A lone phenylalanine, the only aromatic side chain in the site, sat on a β-strand among leucines, glutamines and charged residues. That surface belonged to our target, the citrate lyase acyl carrier protein from Bacillota, and facing it was a nanobody.

Here is the target: MRVTRTAKAGTLESNDIFIMVSPSEAEGVTLELQSIVLAQFGRQIRETILRTVAARGVTQISILAQDRGALDYTIEARVETALDRALAEPGVIL

And here is the starting nanobody: QVQLVESGGGLVQPGGSLRLSCAASGFTFKKSSMTWVRQAPGKGPEWIAVISSGGNTIRTDSTKGRFTISRDNAKNTLYLQMTSLKPEDTALYYCAKSLVTTDGDDREYRGPGTQVTVSS

A model of the two together, with the target as the first chain:
């Protein structure tokens, strides 16, 4: 499955993570990650994002993530919301 | 080598405007996301705004929509348009980019910054 439009979730505020998902030119998942705790938790944050993307069956996507100390469940929620928005069909409410 | 050089700061009266520039070199600017960060004396860094390679943006709520990030890929330049400046906006402003690998070898590159001072 691939993402065909850009969508956003989250904010740049404390204890949140901003997630932007965009179409990718190539197969695979690309992630740009910045975090105020990058040195300590960068691997864990990256793994949470990538796991959430994989759980949705998305294999072609570009992701921008800006973390201000989000807990794992917040990270998962923001990624899910961004994907929901990027994959939603316009004008269809089901 | 990644190089980021900011300019456009200075002393301005409350209510004034400034446009900050960040000249970038040493990497493929058009494929990179870019960030403006500010740091006031005695405070931690505050991420003001981010712009993706495709031009999509997000900005912090703390500036109440007064600051707009933009980029010119033909000139390898990042901008921050600041309006309605207030004394609390006084800070060192710098641009940054991150390089994140799948192996977790994360780096942040930043410039030396440009000082913005808002005072009557």
């Amino acid at each position: 499955m691939r993402v065909t439009r850009t969508a956003k979730a989250g904010t740049l505020e404390s204890n949140d993570i901003f997630i932007m998902v965009s179409p990718s030119e190539a197969e695979g998942v690309t992630l740009e990650l910045q975090s105020i705790v990058l040195a300590q938790f960068g691997r864990q944050i990256r793994e949470t994002i990538l796991r959430t993307v994989a759980a949705r069956g998305v294999t072609q996507i570009s992701i921008l993530a800006q973390d201000r100390g989000a807990l794992d469940y917040t990270i998962e929620a923001r990624v899910e919301t961004a994907l929901d928005r990027a994959l939603a069909e316009p004008g269809v409410i089901l | 080598q990644v190089q980021l050089v900011e300019s456009g700061g200075g002393l301005v009266q409350p209510g004034g405007s400034l446009r900050l520039s960040c000249a970038a070199s040493g990497f493929t600017f058009k494929k990179s996301s870019m960030t403006w960060v500010r740091q006031a004396p005695g405070k931690g860094p505050e991420w003001i705004a981010v712009i993706s390679s495709g031009g999509n943006t997000i900005r912090t709520d703390s500036t109440k929509g007064r600051f707009t990030i933009s980029r010119d890929n033909a000139k390898n330049t990042l901008y921050l348009q600041m309006t309605s400046l207030k004394p609390e906006d006084t800070a060192l402003y710098y641009c940054a980019k991150s390089l994140v690998t799948t192996d977790g070898d994360d780096r942040e590159y930043r410039g030396p910054g440009t000082q913005v001072t808002v005072s009557s």

Every structure and binding outcome here was predicted by computer, and none was measured. A script made each mutation on the best design so far, which I'll call the parent. Numbering runs sequentially along each chain, with no antibody scheme.

## Trial 1: V50Y

Let's begin in CDR2, where V50Y scored below the parent. The binder's Val50 had rested against the target's Leu12 and Gln66, and the tyrosine variant could not be placed reliably. Perhaps the ring needed more room than it had.

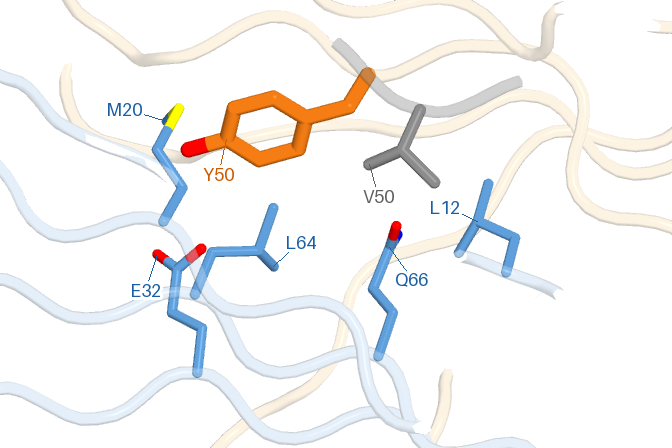
V50Y, with the old side chain gray, the new one orange, and target residues including Leu12, Leu64 and Gln66 blue. Only one of the repeated predictions is pictured each time, with dashes for its possible hydrogen bonds; some don't hold up in repeat predictions, and the text doesn't count them.

## Trial 2: V50T

V50T was predicted to bind more weakly. Threonine has nearly valine's shape, yet its pose was uncertain. Bulk could hardly explain that, so I suspect a hydroxyl was a poor substitute for a methyl beside the target's Leu12.

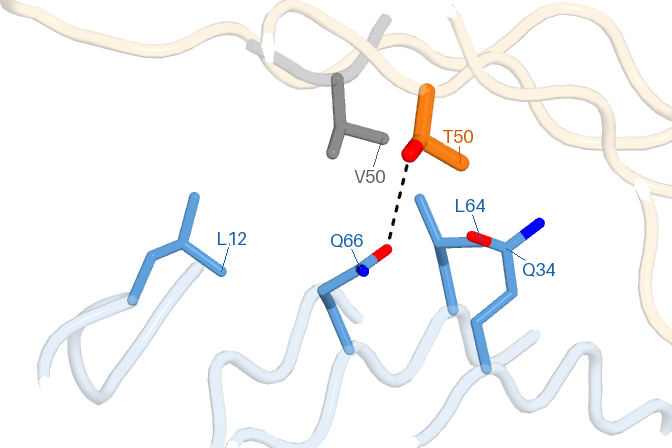
V50T among the target's Leu12, Gln34, Leu64 and Gln66.

## Trial 3: S33Q

In CDR1, S33Q was expected to reduce affinity. Ser33 had hydrogen-bonded to the target's Glu32 through both backbone and side chain while touching Leu64. No dependable pose emerged with glutamine, which may have been too long for that arrangement.

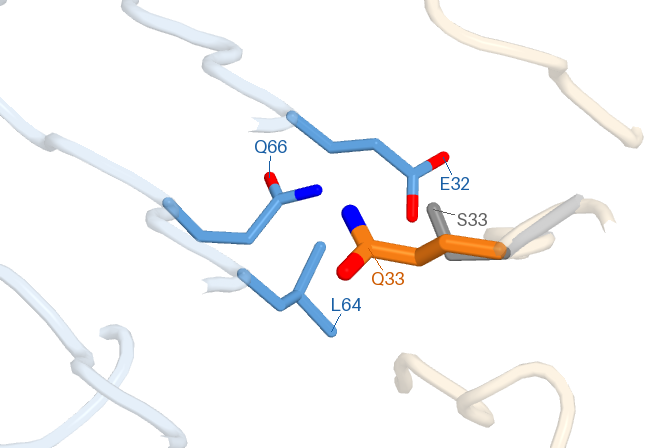
S33Q laid onto the parent's pose, beside the target's Glu32, Leu64 and Gln66.

## Trial 4: N56Y

Back in CDR2, N56Y scored below the parent. Asn56 had lain against the target's Thr6 and Met20. Aromatic rings often pair well with methionine, but this complex was too uncertain to show any such contact.

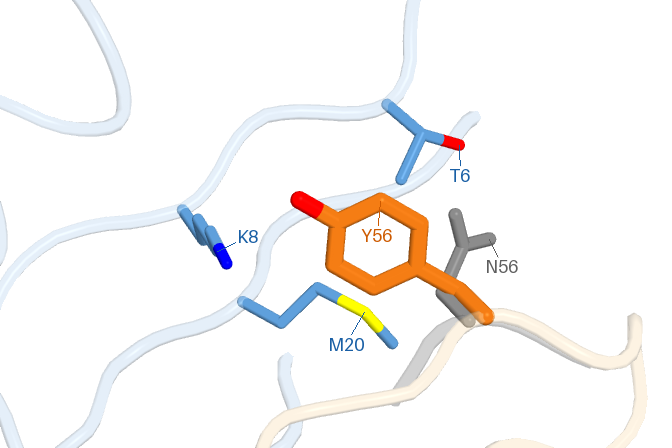
N56Y near the target's Thr6, Lys8 and Met20.

## Trial 5: S52G

S52G scored about level with the parent, so serine stayed. Ser52 in CDR2 had leaned on the target's Met20, which glycine only grazed. Apparently that contact contributed little.

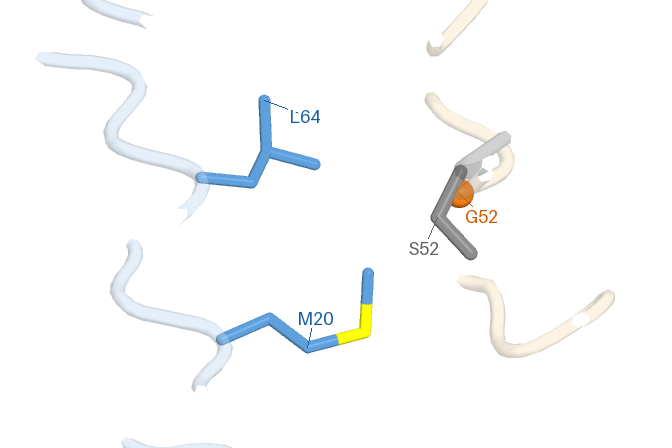
S52G with the target's Met20 and Leu64.

## Trial 6: T57V

With T57V, the nanobody was predicted to bind more weakly. Thr57 in CDR2 had made a backbone hydrogen bond with the target's Lys8, and the variant had no clear placement. Valine has the same backbone, so that contact didn't explain the loss.

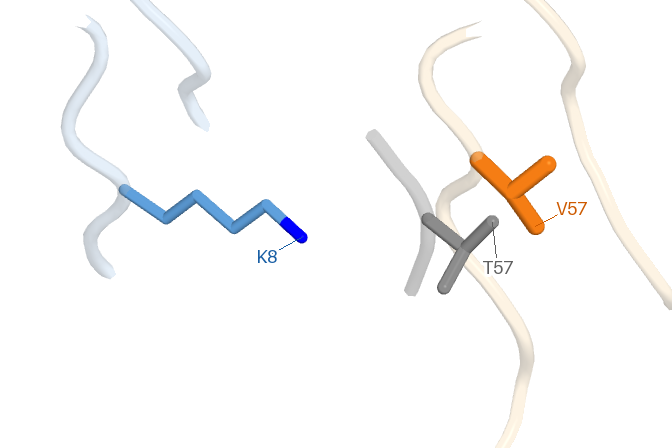
T57V beside the target's Lys8.

## Trial 7: N56R

N56R was expected to reduce affinity. Asparagine's contacts with the target's Thr6 and Met20 gave way to an uncertain pose. Arginine and tyrosine differ chemically but are both large, which suggested a size limit here.

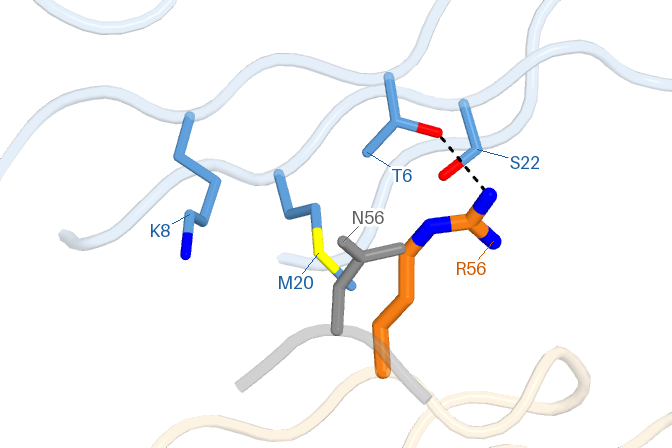
N56R with the target's Thr6, Lys8, Met20 and Ser22.

## Trial 8: L99N

Now to CDR3, where L99N scored above the parent and was carried forward. Neither leucine nor asparagine touched the target consistently, so the contacts offered no explanation. An effect on the loop's shape was one possibility.

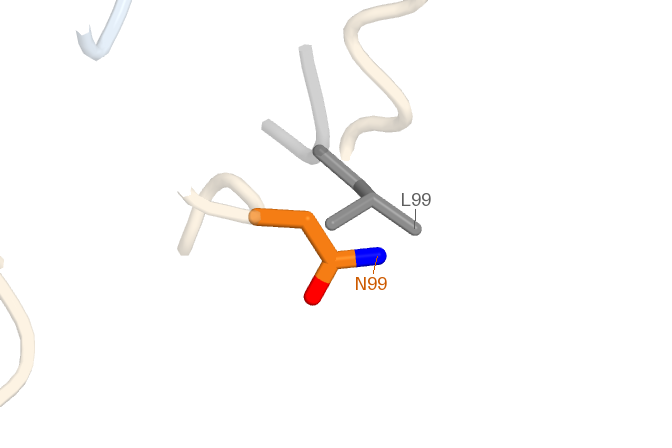
L99N, with no target residue near enough to draw.

## Trial 9: S98A

Next door, S98A was predicted to bind more tightly, and it was kept. Serine had touched the target's Gln34; alanine touched Leu33 as well, and the binder's Thr35 gained a hydrogen bond to Gln34. Shedding the hydroxyl may have let CDR3 settle closer to that strand.

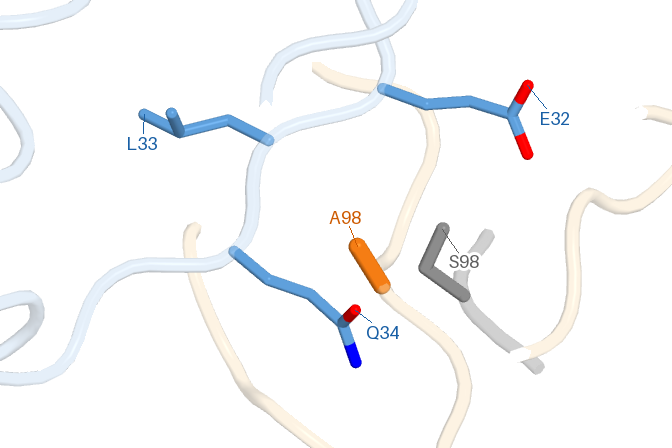
S98A along the target's Glu32, Leu33 and Gln34.

## Trial 10: V50N

V50N scored far below the parent. Where valine had met the target's Leu12 and Gln66, asparagine gave no trustworthy pose. As with threonine, a polar group seemed ill suited to this partly hydrophobic patch.

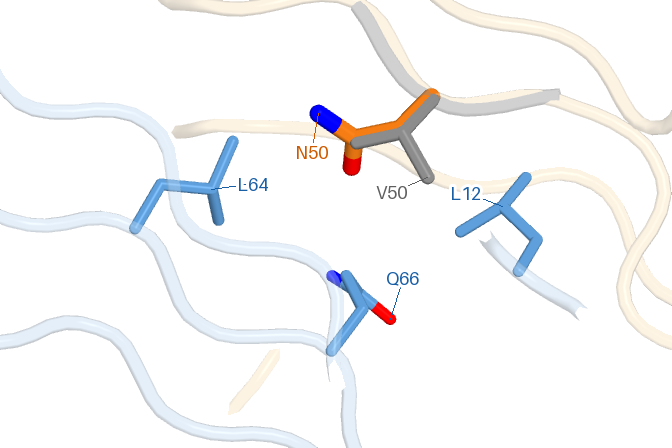
V50N laid onto the parent's pose, with the target's Leu12, Leu64 and Gln66.

## Trial 11: I58Q

I58Q, in CDR2, was expected to enhance affinity greatly, and this design became the parent. Glutamine lay against the target's Leu12 and Phe18, our lone phenylalanine, just as isoleucine had.

The differences appeared elsewhere. The binder's Val50 shifted from Leu12 to Phe18, its framework Glu46 met the target's Arg68, and its Asn99 formed a backbone-to-backbone hydrogen bond with the target's Leu33. My reading is that the more flexible glutamine let the whole nanobody seat itself better.

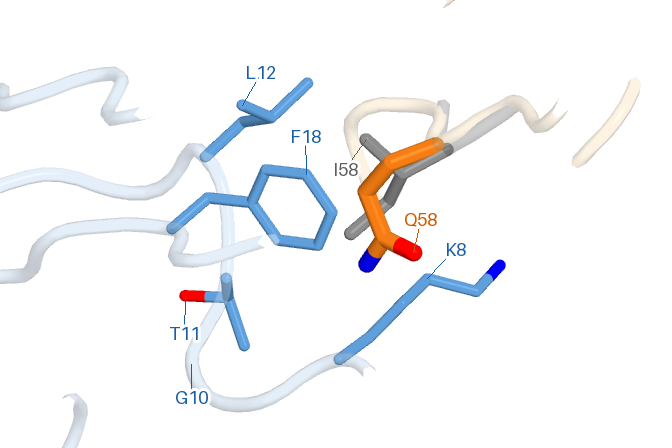
I58Q with target residues including Lys8, Leu12 and Phe18.

## Trial 12: V50I

V50I was predicted to bind more weakly. Valine had contacted the target's Phe18 and Gln66, whereas isoleucine reached Leu12, Phe18 and Leu64. But the binder's Thr35 lost its hydrogen bonds to Gln34 and Gln66, and its Glu46 left Arg68. Even one extra carbon may have wedged the neighbouring surfaces apart.

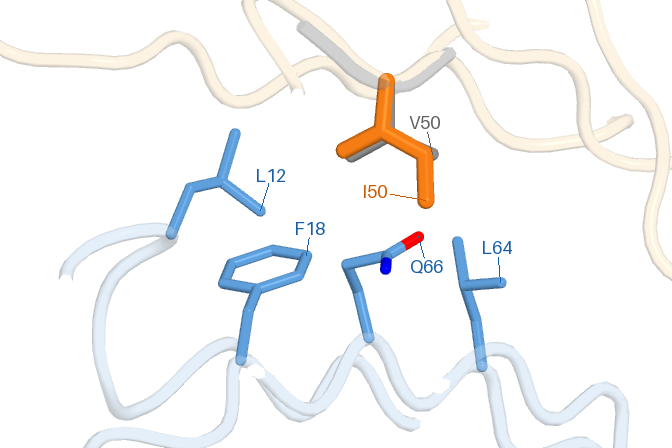
V50I among the target's Leu12, Phe18, Leu64 and Gln66.

## Trial 13: S33R

S33R scored far below the parent. You might picture a salt bridge to the target's Glu32, but no reliable pose replaced serine's hydrogen bonds there or its contact with Leu64. As with glutamine, length was the likely problem.

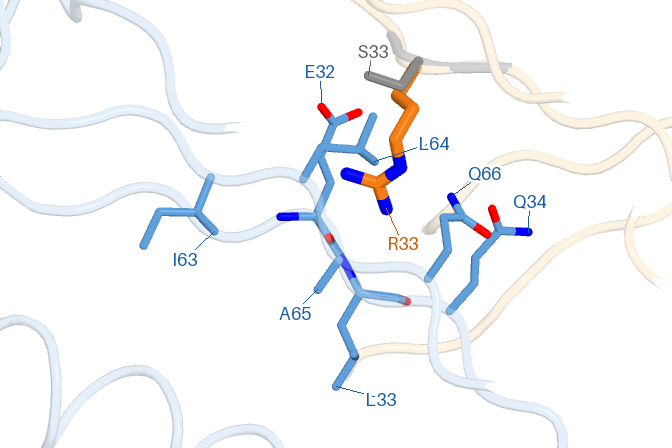
S33R laid onto the parent's pose, near target residues including Glu32, Gln34 and Leu64.

## Trial 14: R107K

R107K left predicted affinity essentially unchanged and was not kept. Both side chains at this CDR3 position only brushed the target's Leu38. The binder's Asn99 lost its backbone bond to Leu33, and its Glu108 lost touch with Leu38, at no evident cost.

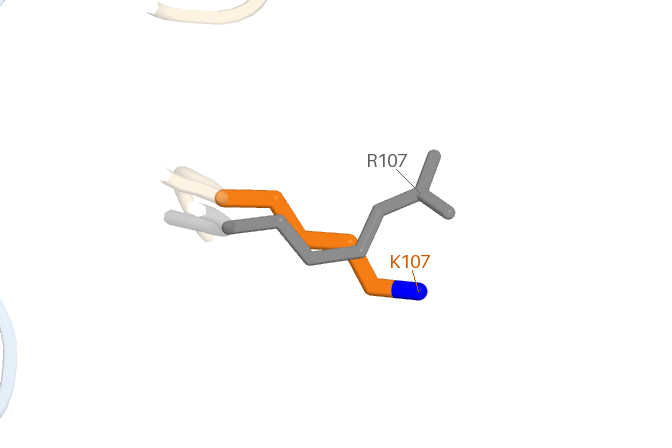
R107K, with no target residue within drawing range.

## Trial 15: T35Q

T35Q, in CDR1, was expected to reduce affinity. Threonine had hydrogen-bonded to the target's Gln34 and Gln66; glutamine kept only Gln66. Although the binder's Asn56 gained contact with Thr6, its framework residues Glu46 and Trp47 parted from Arg68 and Ser35, respectively. The shorter side chain probably fitted the target's glutamines better.

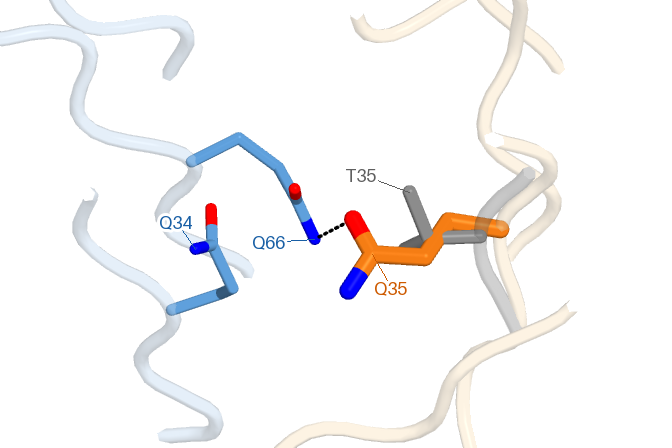
T35Q facing the target's Gln34 and Gln66.

## Trial 16: T101Y

T101Y, in CDR3, was predicted to bind more tightly and was carried forward. Tyrosine preserved threonine's backbone pairing with the target's Leu31 and added contact with Arg46 on a helix. Aromatic rings sit well against arginine, which may have helped.

Meanwhile the binder's Asn56, Val100 and Glu108 picked up the target's Thr6, Thr30 and Gln34, respectively, while its Asn99 lost the backbone bond to Leu33.

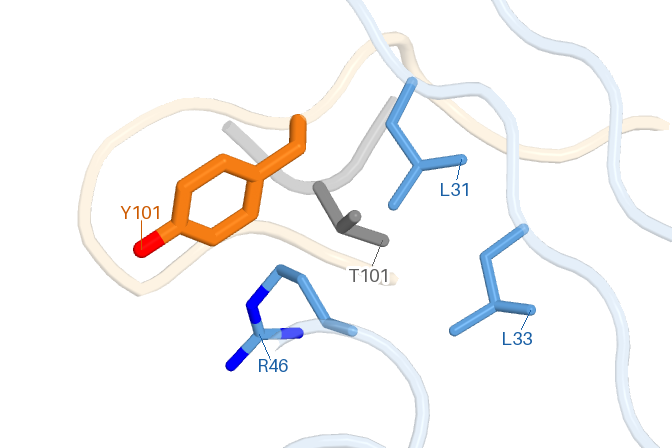
T101Y beside the target's Leu31, Leu33 and Arg46.

## Trial 17: V50G

V50G was expected to reduce affinity sharply. Valine by then rested on the target's Phe18 and Leu64, and with glycine the pose became uncertain. Removing the side chain presumably left a gap against those hydrophobic residues.

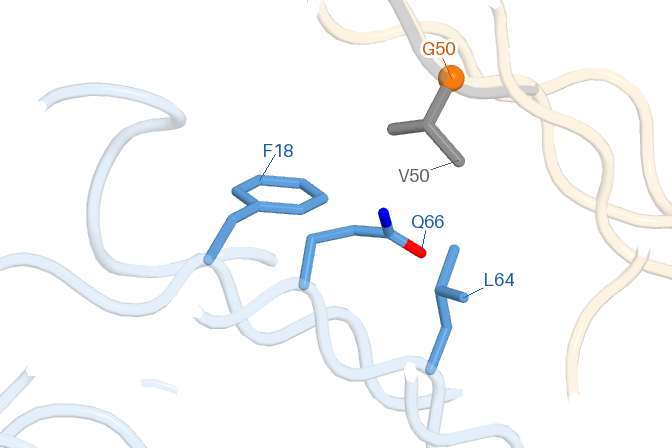
V50G laid onto the parent's pose, with the target's Phe18, Leu64 and Gln66.

## Trial 18: T57R

T57R scored about the same as the parent, so threonine remained. Arginine retained the backbone hydrogen bond with the target's Lys8. Since valine had fared worse, albeit in an earlier parent, polarity may have mattered more than size here.

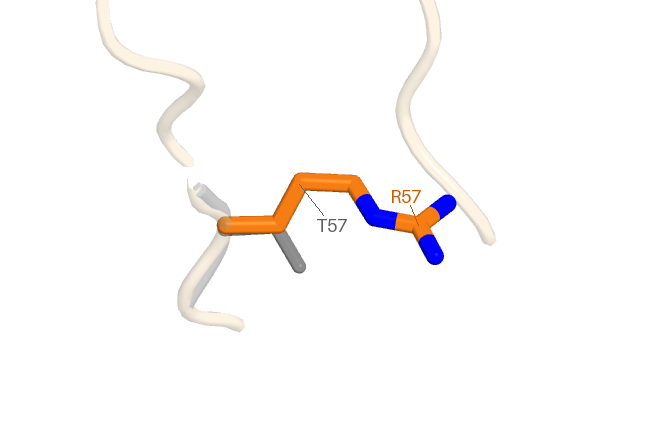
T57R, with no target residue close enough to show.

## The design and its lessons

The best design carried I58Q/S98A/L99N/T101Y. It was predicted to bind far more tightly than the start, with a confidently modelled interface.

Here is its sequence: QVQLVESGGGLVQPGGSLRLSCAASGFTFKKSSMTWVRQAPGKGPEWIAVISSGGNTQRTDSTKGRFTISRDNAKNTLYLQMTSLKPEDTALYYCAKANVYTDGDDREYRGPGTQVTVSS

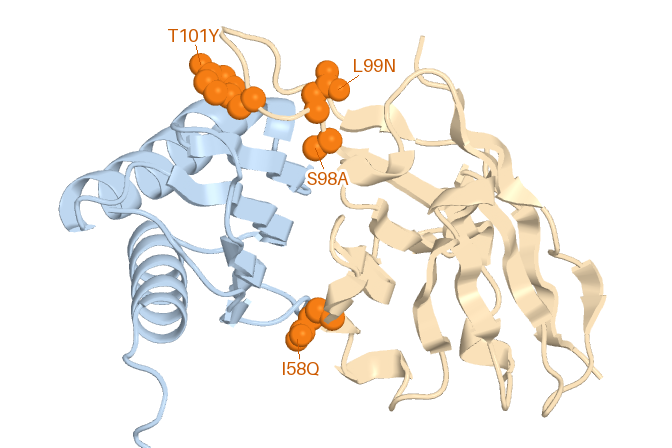
The final complex, with the target pale blue, the binder pale orange, and side chains that differ from the start as orange spheres.

So what did this target want from a binder? Against its strands, the predictions favored a close fit: a small Ser33 bonding to the target's Glu32, a short, polar Thr35 at Gln34, and a hydrophobic Val50 against Phe18 and Leu64. The largest gain came from glutamine at binder position 58, over Leu12 and Phe18.

In CDR3, they favored a small alanine at 98, a polar asparagine at 99 for unclear reasons, and an aromatic tyrosine at 101 beside the target's Arg46. The binder's Asp106 formed a salt bridge with that arginine, and its framework Trp47 made broad contact, though neither was varied.

The things to avoid, by these predictions, were long or bulky side chains at binder positions 33, 35 and 56, valine at 57, and, most consistently, anything larger, smaller or more polar than valine at 50.